Engineer: The target is a DUF3368 domain-containing protein: MISNTSPLILLSKLGKLAILKDLFNNITISKEVQEEVITPNRADAQTIQEAINQNWIKVKESKTKKDLGLGKGENSVILLAHEKKDTLIIDDAAGVKMARSLGIPILRTTSVFFLALKKNLINKEQTIKLLNKLIEEGYYIAPKHYTRLLDKLREK

The starting nanobody, numbered sequentially along its chain, is: EVQLVESGGGLVQPGGSLRLSCAASGSISRFGWMAWYRQAPGKGRELVAGITPQFPPDYADSVKGRFTISRDNAKNTLYLQMNSLRPEDTAVYYCAFSLDYLGDYDDDKYWGQGTLVTVSS

Modelled complex:
Amino acid sequence: MISNTSPLILLSKLGKLAILKDLFNNITISKEVQEEVITPNRADAQTIQEAINQNWIKVKESKTKKDLGLGKGENSVILLAHEKKDTLIIDDAAGVKMARSLGIPILRTTSVFFLALKKNLINKEQTIKLLNKLIEEGYYIAPKHYTRLLDKLREK
Amino acid sequence: EVQLVESGGGLVQPGGSLRLSCAASGSISRFGWMAWYRQAPGKGRELVAGITPQFPPDYADSVKGRFTISRDNAKNTLYLQMNSLRPEDTAVYYCAFSLDYLGDYDDDKYWGQGTLVTVSS
Repeated sequence: MISNTSPLILLSKLGKLAILKDLFNNITISKEVQEEVITPNRADAQTIQEAINQNWIKVKESKTKKDLGLGKGENSVILLAHEKKDTLIIDDAAGVKMARSLGIPILRTTSVFFLALKKNLINKEQTIKLLNKLIEEGYYIAPKHYTRLLDKLREK
Repeated sequence: EVQLVESGGGLVQPGGSLRLSCAASGSISRFGWMAWYRQAPGKGRELVAGITPQFPPDYADSVKGRFTISRDNAKNTLYLQMNSLRPEDTAVYYCAFSLDYLGDYDDDKYWGQGTLVTVSS
């Protein structure tokens, strides 16, 4: 499982970075993503650095150096996910389009909470609170998609 | 581009069994979400069963214990074993494959044309 910058920052801000360890045992990021998550002097950067120090967030570099026309972090993790034949945690629309064109399976930050619910790491009330906290942090969700996510919770 | 082809539908008596298959062809060979949906006459399309790699399958309550979903990633094929069939299982069954890991986004799904299952005496 490979992650872009924003899923790590968002989960860390919500105090839920460790969910990725519980779901996937380890996460891989690029050096470019590492630089993006650590450079700001914020509490979320400290949590992510601790996960790197504990070796459950691993830093790797893609062998291919191709400009996909994206930000450095996104470009690097798309190449890495393609090379490793792995799944990519990514939210940005342009990055998602590029990953899909390359046949890379994707996971959005909202989907992390639903996988956690499926593993009984969180309950339905916690899932709704986390979705709403994402929106408060500026995460964009189309209203139709948000309604479908709520309907999915009610069916269980 | 991806094309999905369902097979294995048909007419069966109550209490009978059927096995549905869905094969993917095209340029994409790895998928996150694979699922079976069904649509009975006059009703909306509903999830029957879905599977994500390394996670337990999801089943609709109405099919738990009777239906089993499985996937063969090497063949890009999804299966649905349907046992103890009931008249209320009568529907067109559709497979869907998605690059999105939970199938939460319609734009990320590829759909088959459907296979009819009729459970009747």

Analyst: All structures and binding changes here are computed predictions, not observations.

Engineer: Is Arg30Val/Asp108Trp better, worse or the same? In CDR1, Arg30 touches target Lys85, Asp86 and Pro105; in CDR3, Asp108 pairs with target Arg100 and Arg108.

Analyst: Far worse, the model predicts. Val30 makes no lasting contact, and Trp108 rests against target Arg100 without either salt bridge. Either loss could be responsible.

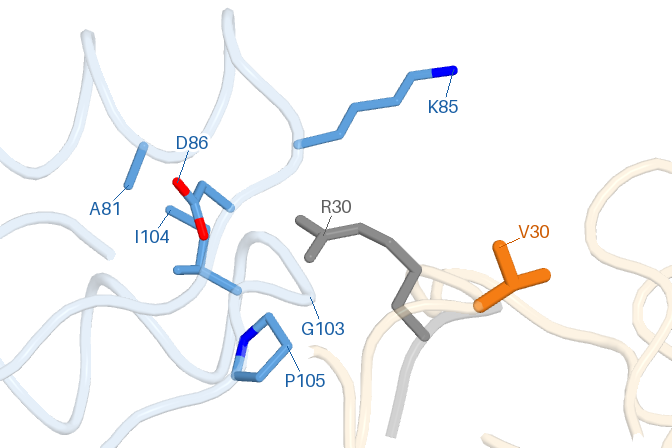
Arg30Val near target Lys85, Asp86 and Pro105, with the old side chain gray, the new orange and target residues blue. The close-ups each come from a single predicted structure, whose polar contacts are dashed; the discussion ignores those that don't recur across predictions.

Engineer: Would Thr52Arg/Tyr105Phe outcompete the starting design? Thr52 in CDR2 has no steady contact; Tyr105 in CDR3 touches target Arg108 and hydrogen-bonds to target His145.

Analyst: It is predicted to, and becomes the incumbent. Arg52 lies against target Lys118 despite their like charges, while Phe105 meets the helix bearing target Arg148, Leu149 and Lys152. The new packing may help, but neither substitution is isolated.

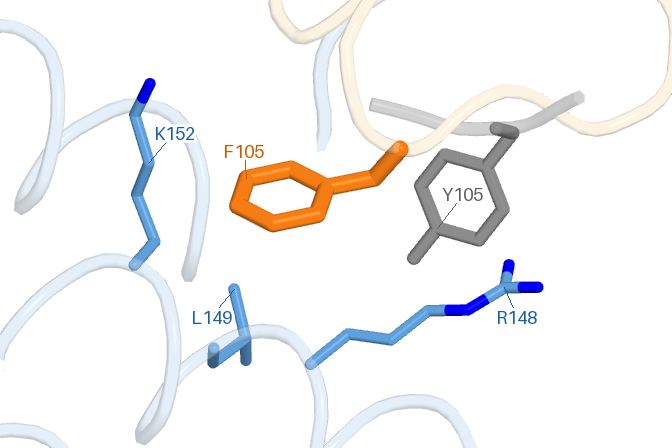
Tyr105Phe beside target Arg148, Leu149 and Lys152.

Engineer: How does Asp100Asn/Asp106Glu affect recognition? Asp100 touches target Ile106 and pairs with target Arg108; Asp106 pairs with target Arg100.

Analyst: Predicted recognition suffers badly. Neutral Asn100 only brushes the surface, and Glu106 switches to target Arg108. This basic patch may need its acidic partners precisely placed.

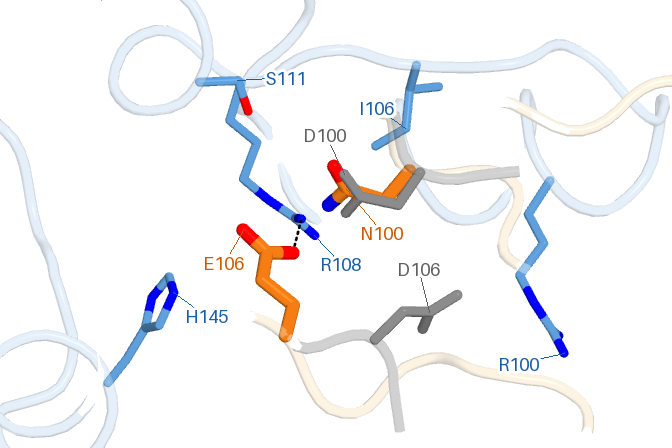
Asp100Asn/Asp106Glu near target Arg100, Ile106 and Arg108.

Engineer: Should Asp104Tyr/Phe105Ala bind worse than the incumbent? Asp104 forms a salt bridge with target Lys152, and Phe105 lies along target Arg148, Leu149 and Lys152.

Analyst: No, it should bind better by prediction, and both substitutions carry forward. Tyr104 packs against target Phe114 and Lys152, while Ala105 only grazes target Arg148. The new aromatic contact may outweigh what is lost.

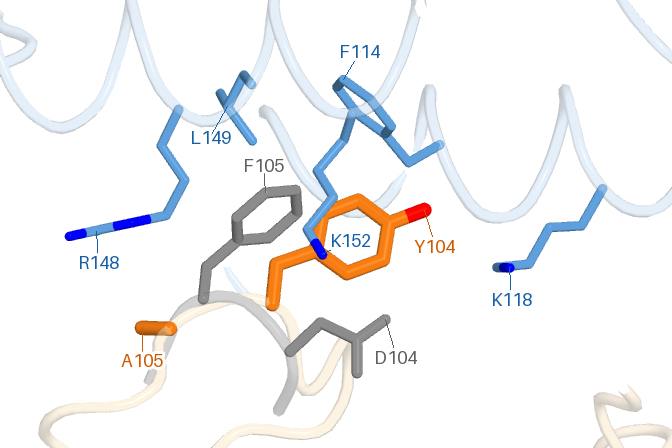
Asp104Tyr/Phe105Ala near target Phe114, Arg148 and Lys152.

Engineer: Does binding go down after Phe31Tyr/Phe55Leu? Phe31 grazes target Pro105; Phe55 in CDR2 covers target Leu115, Lys118 and Lys119.

Analyst: Yes, modelled binding drops sharply. Tyr31 gains contact with target Lys85 and Pro105, but binder Arg30 loses both, and Leu55 misses target Lys118. Crowding in CDR1 or the smaller CDR2 side chain could explain it.

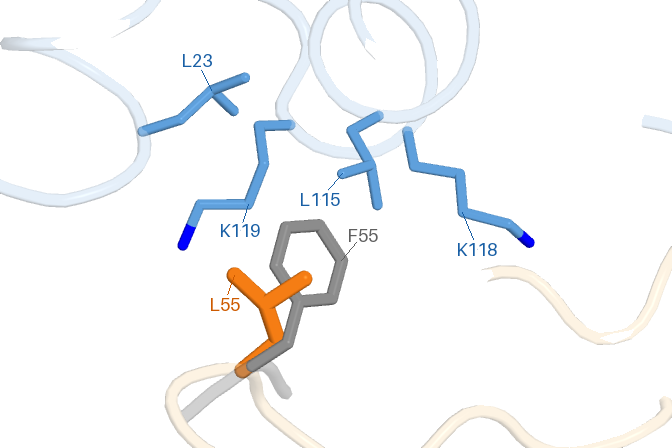
Phe55Leu beside target Leu115, Lys118 and Lys119.

Engineer: Does binding rise with Tyr104Leu? The tyrosine sits against target Phe114 and Lys152.

Analyst: No, it is predicted to fall steeply. Leu104 touches target Leu149 and Lys152 but misses Phe114, and CDR2 loses contacts too. Hydrophobicity alone apparently cannot replace the ring's shape and reach.

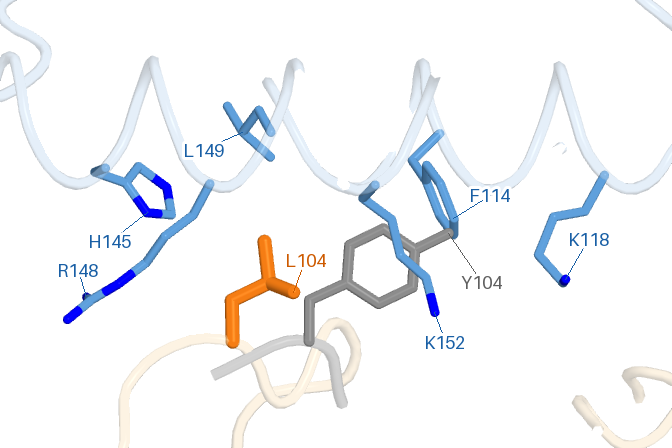
Tyr104Leu near target Phe114, Leu149 and Lys152.

Engineer: How does Gly32Val/Tyr104Phe compare? Gly32 in CDR1 skims target Pro105, and Tyr104 contacts target Phe114 and Lys152.

Analyst: It is computed to be far worse. Phe104 keeps both partners. Val32 presses against target Pro105, while binder Arg30 loses its contacts there and at target Lys85. CDR1 may be crowded, though the missing hydroxyl could also matter.

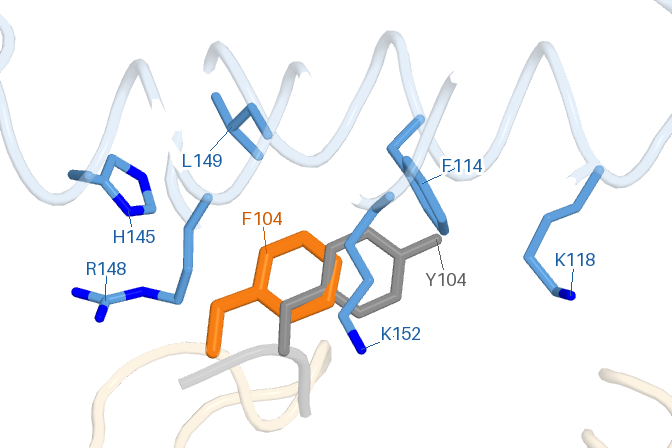
Tyr104Phe near target Phe114, Arg148, Leu149 and Lys152.

Engineer: Would Leu99Gln/Tyr101Asn beat the incumbent? Leu99 touches target Arg100, Gly103 and Pro105; Tyr101 touches target Met1, Thr87, Leu107 and Leu115. Both make backbone hydrogen bonds with target Ile106.

Analyst: No, it is expected to lose heavily, and the model cannot place it reliably. These polar replacements probably remove the packing that supports the backbone pairing.

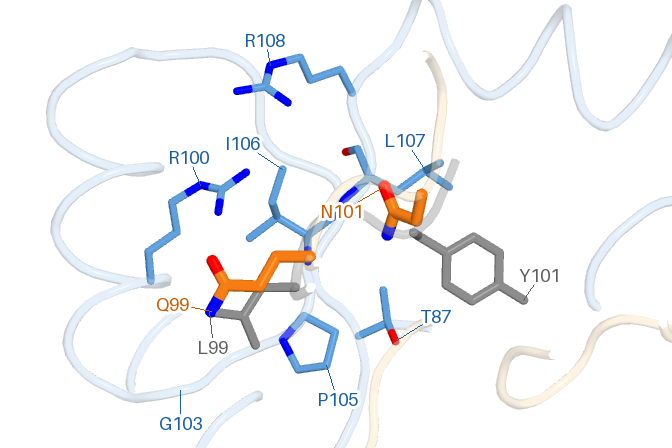
Leu99Gln/Tyr101Asn near target Pro105, Ile106 and Leu107.

Engineer: What does Ala105Phe do to recognition? The alanine hardly reaches target Arg148.

Analyst: Predicted recognition improves, giving a new incumbent. Phe105 packs against target His145, Arg148 and Leu149, probably covering helix surface that alanine leaves bare. This suggests the earlier Asp104Tyr/Phe105Ala gain came from the tyrosine.

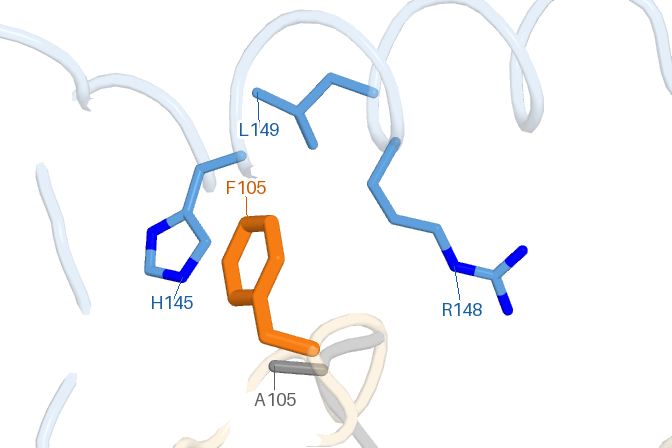
Ala105Phe beside target His145, Arg148 and Leu149.

Engineer: Should Arg52His/Leu102Met bind worse? Arg52 touches target Leu115, close to Lys118; Leu102 nestles against target Ser111, Phe114 and Leu115.

Analyst: Yes, far worse in the prediction. Both new residues make only glancing contacts, the nanobody shifts, and binder Asp58 loses its salt bridge to target Lys118. Weaker packing around target Leu115 is a plausible cause.

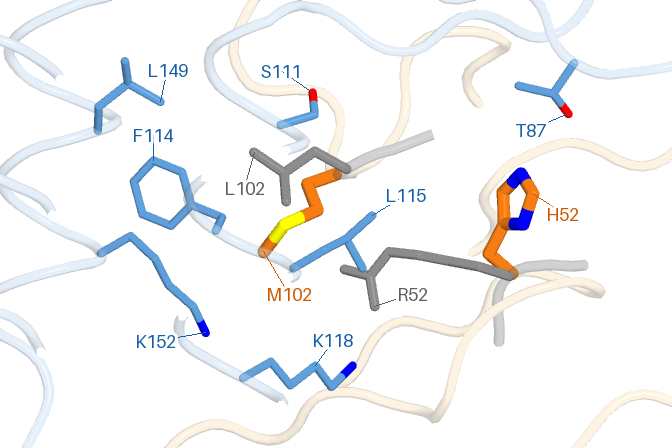
Arg52His/Leu102Met near target Thr87, Phe114 and Leu115.

Engineer: Does Tyr104Arg lower binding? Tyr104 now contacts target Phe114, Lys118 and Lys152, with a backbone hydrogen bond to target Arg148.

Analyst: Yes, predicted binding falls greatly, with no dependable pose. Arginine removes the ring and brings positive charge to an already basic site, which probably repels it.

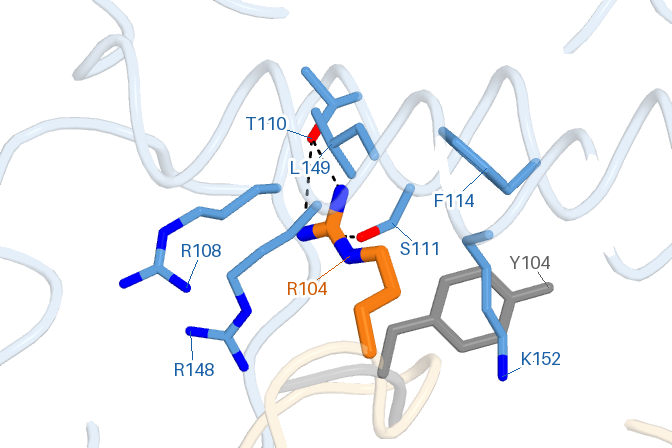
Tyr104Arg near target Phe114, Arg148 and Lys152.

Engineer: Does Leu99Arg/Tyr104Asp raise binding? Leu99 covers target Arg100, Gly103 and Pro105; Tyr104 spans target Phe114, Lys118 and Lys152.

Analyst: No, computed binding falls a long way. Arg99 keeps its backbone bond to target Ile106 but packs only against target Gly103. Asp104 regains the salt bridge to target Lys152, which apparently cannot offset the packing lost at both sites.

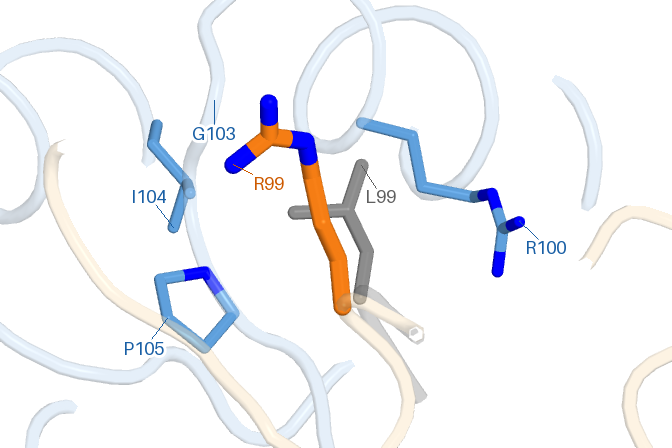
Leu99Arg near target Arg100, Gly103 and Pro105.

Engineer: Is Arg30His better, worse or the same? Arg30 hydrogen-bonds to the backbone of target Lys85 and Asp86 and touches target Pro105.

Analyst: About the same, by prediction, so the incumbent stays. His30 keeps only packing against target Lys85, suggesting that arginine's hydrogen bonds are dispensable.

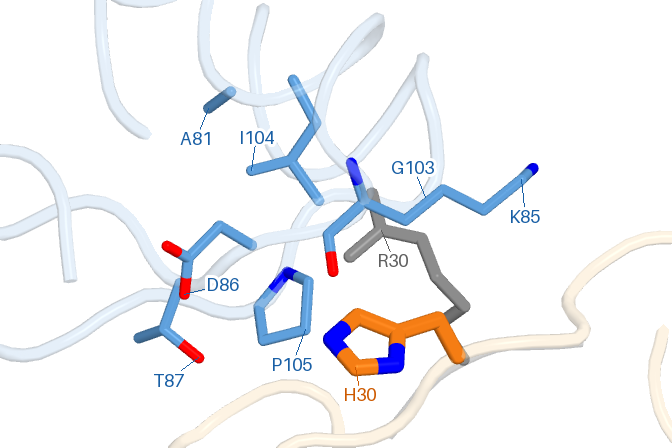
Arg30His near target Lys85, Asp86 and Pro105.

Engineer: Would Arg30Tyr/Asp100Trp outcompete the incumbent? Arg30 holds the loop at target Lys85 and Asp86, and Asp100 pairs with target Arg108.

Analyst: No, it is predicted to lose badly, with no trustworthy placement. Burdening CDR3 with a bulky ring in place of a salt bridge may be the cause, but Tyr30 could contribute.

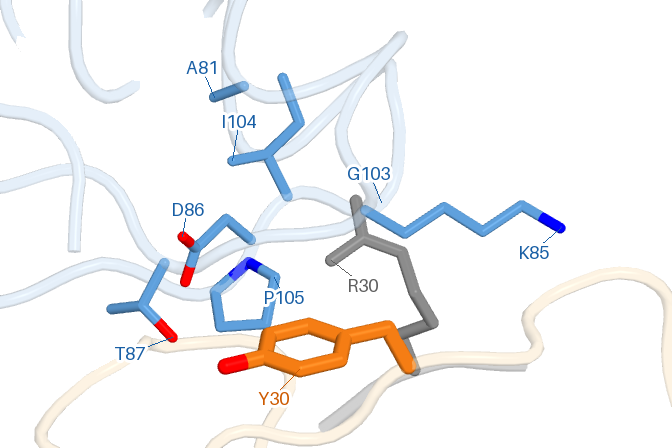
Arg30Tyr near target Lys85, Asp86 and Pro105.

Engineer: How does Leu102Ser affect recognition? The leucine sits against target Ser111, Phe114 and Leu115.

Analyst: Modelled recognition suffers greatly. Ser102 only brushes target Leu107 and Ser111, and CDR1 contacts also slip. A small polar residue probably leaves this hydrophobic patch unfilled.

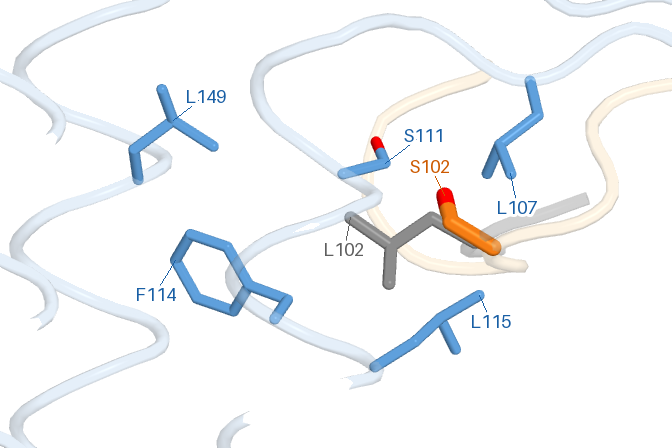
Leu102Ser near target Ser111, Phe114 and Leu115.

Engineer: Should Phe105Tyr bind worse? The ring lies against target His145, Arg148 and Leu149.

Analyst: No, it is expected to bind about as well, and the incumbent keeps Phe105. Tyr105 has the same three partners, so the ring seems to matter more than the hydroxyl.

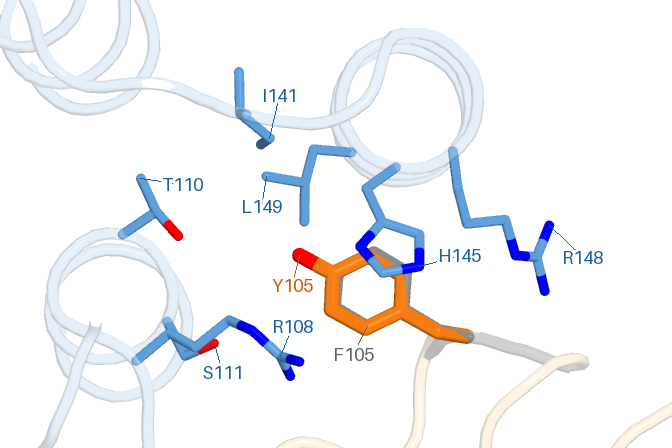
Phe105Tyr beside target His145, Arg148 and Leu149.

Engineer: Does binding go down with Tyr104Thr? The tyrosine reaches target Phe114, Lys118, Arg148 and Lys152.

Analyst: Yes, predicted binding goes down. Thr104 retains only target Lys152, probably being too short to span the site. The contacts do not clearly explain why it costs less than leucine did.

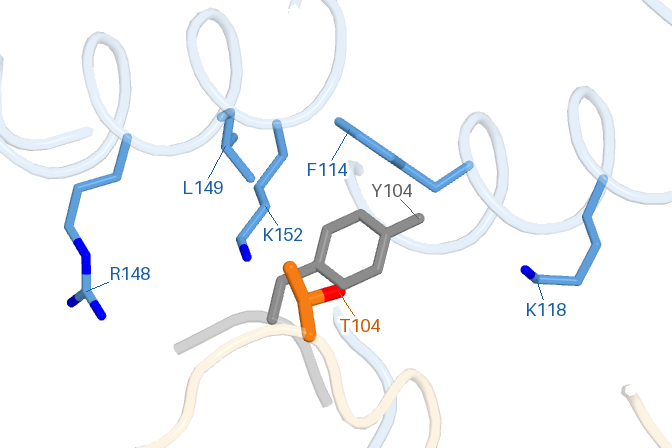
Tyr104Thr near target Phe114, Lys118 and Lys152.

Engineer: Does binding rise after Leu102Asn/Tyr104Trp? Both old residues touch target Phe114, with Leu102 also on target Ser111 and Leu115, and Tyr104 on target Lys118 and Lys152.

Analyst: No, it is computed to fall sharply. Trp104 still meets target Phe114 and Lys152, but Asn102 makes only faint contact. As with serine, losing leucine's packing could suffice, so tryptophan's own effect is unknown.

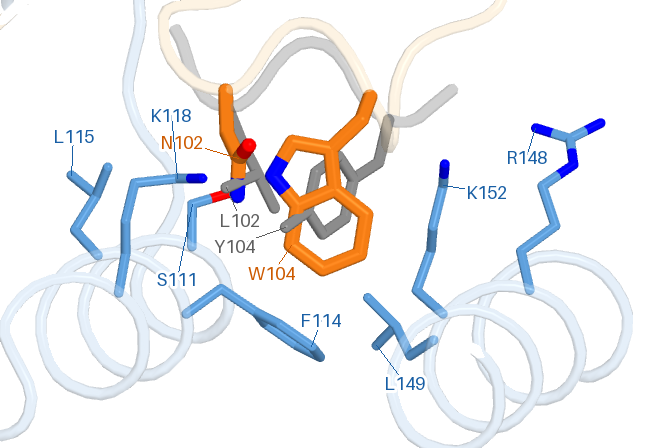
Leu102Asn/Tyr104Trp near target Ser111, Phe114, Leu115 and Lys152.

Engineer: Which design comes out best overall?

Analyst: The mutant carrying Thr52Arg/Asp104Tyr/Tyr105Phe, predicted to bind far better than the start, with a confidently modelled interface: EVQLVESGGGLVQPGGSLRLSCAASGSISRFGWMAWYRQAPGKGRELVAGIRPQFPPDYADSVKGRFTISRDNAKNTLYLQMNSLRPEDTAVYYCAFSLDYLGYFDDDKYWGQGTLVTVSS

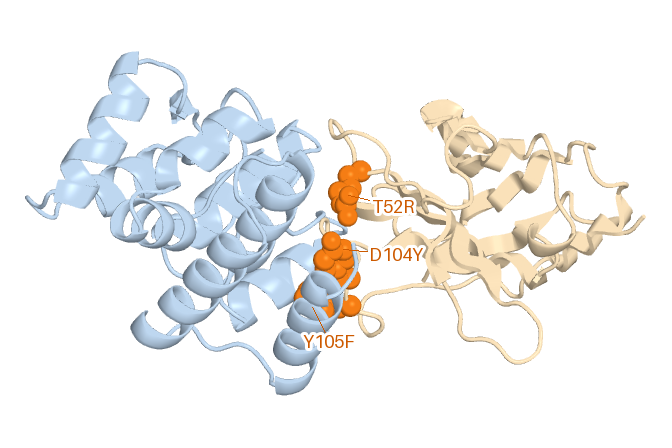
The whole final complex, with the target pale blue, the binder pale orange and side chains that differ from the start as orange spheres.

Engineer: What does this target want from a binder?

Analyst: The predictions favor a CDR3 that combines backbone pairing with well-fitted hydrophobic side chains. Binder Leu99 and Tyr101 pair with target Ile106, Leu102 covers target Phe114 and Leu115, and Tyr104 spans target Phe114, Lys118 and Lys152. Binder position 105 suits phenylalanine or tyrosine against the helix at target His145 to Leu149.

Around that core, they favor keeping binder Asp100 and Asp108 opposite target Arg108 and Arg100, and binder Arg52, Phe55 and Asp58 near target Leu115 and Lys118, although none is tested alone. Binder position 30 accepts arginine or histidine. They argue against a small polar residue at binder position 102, against non-aromatic residues at 104, especially arginine or leucine, and, less certainly, against polar replacements at 99 and 101 or extra bulk at 31 and 32.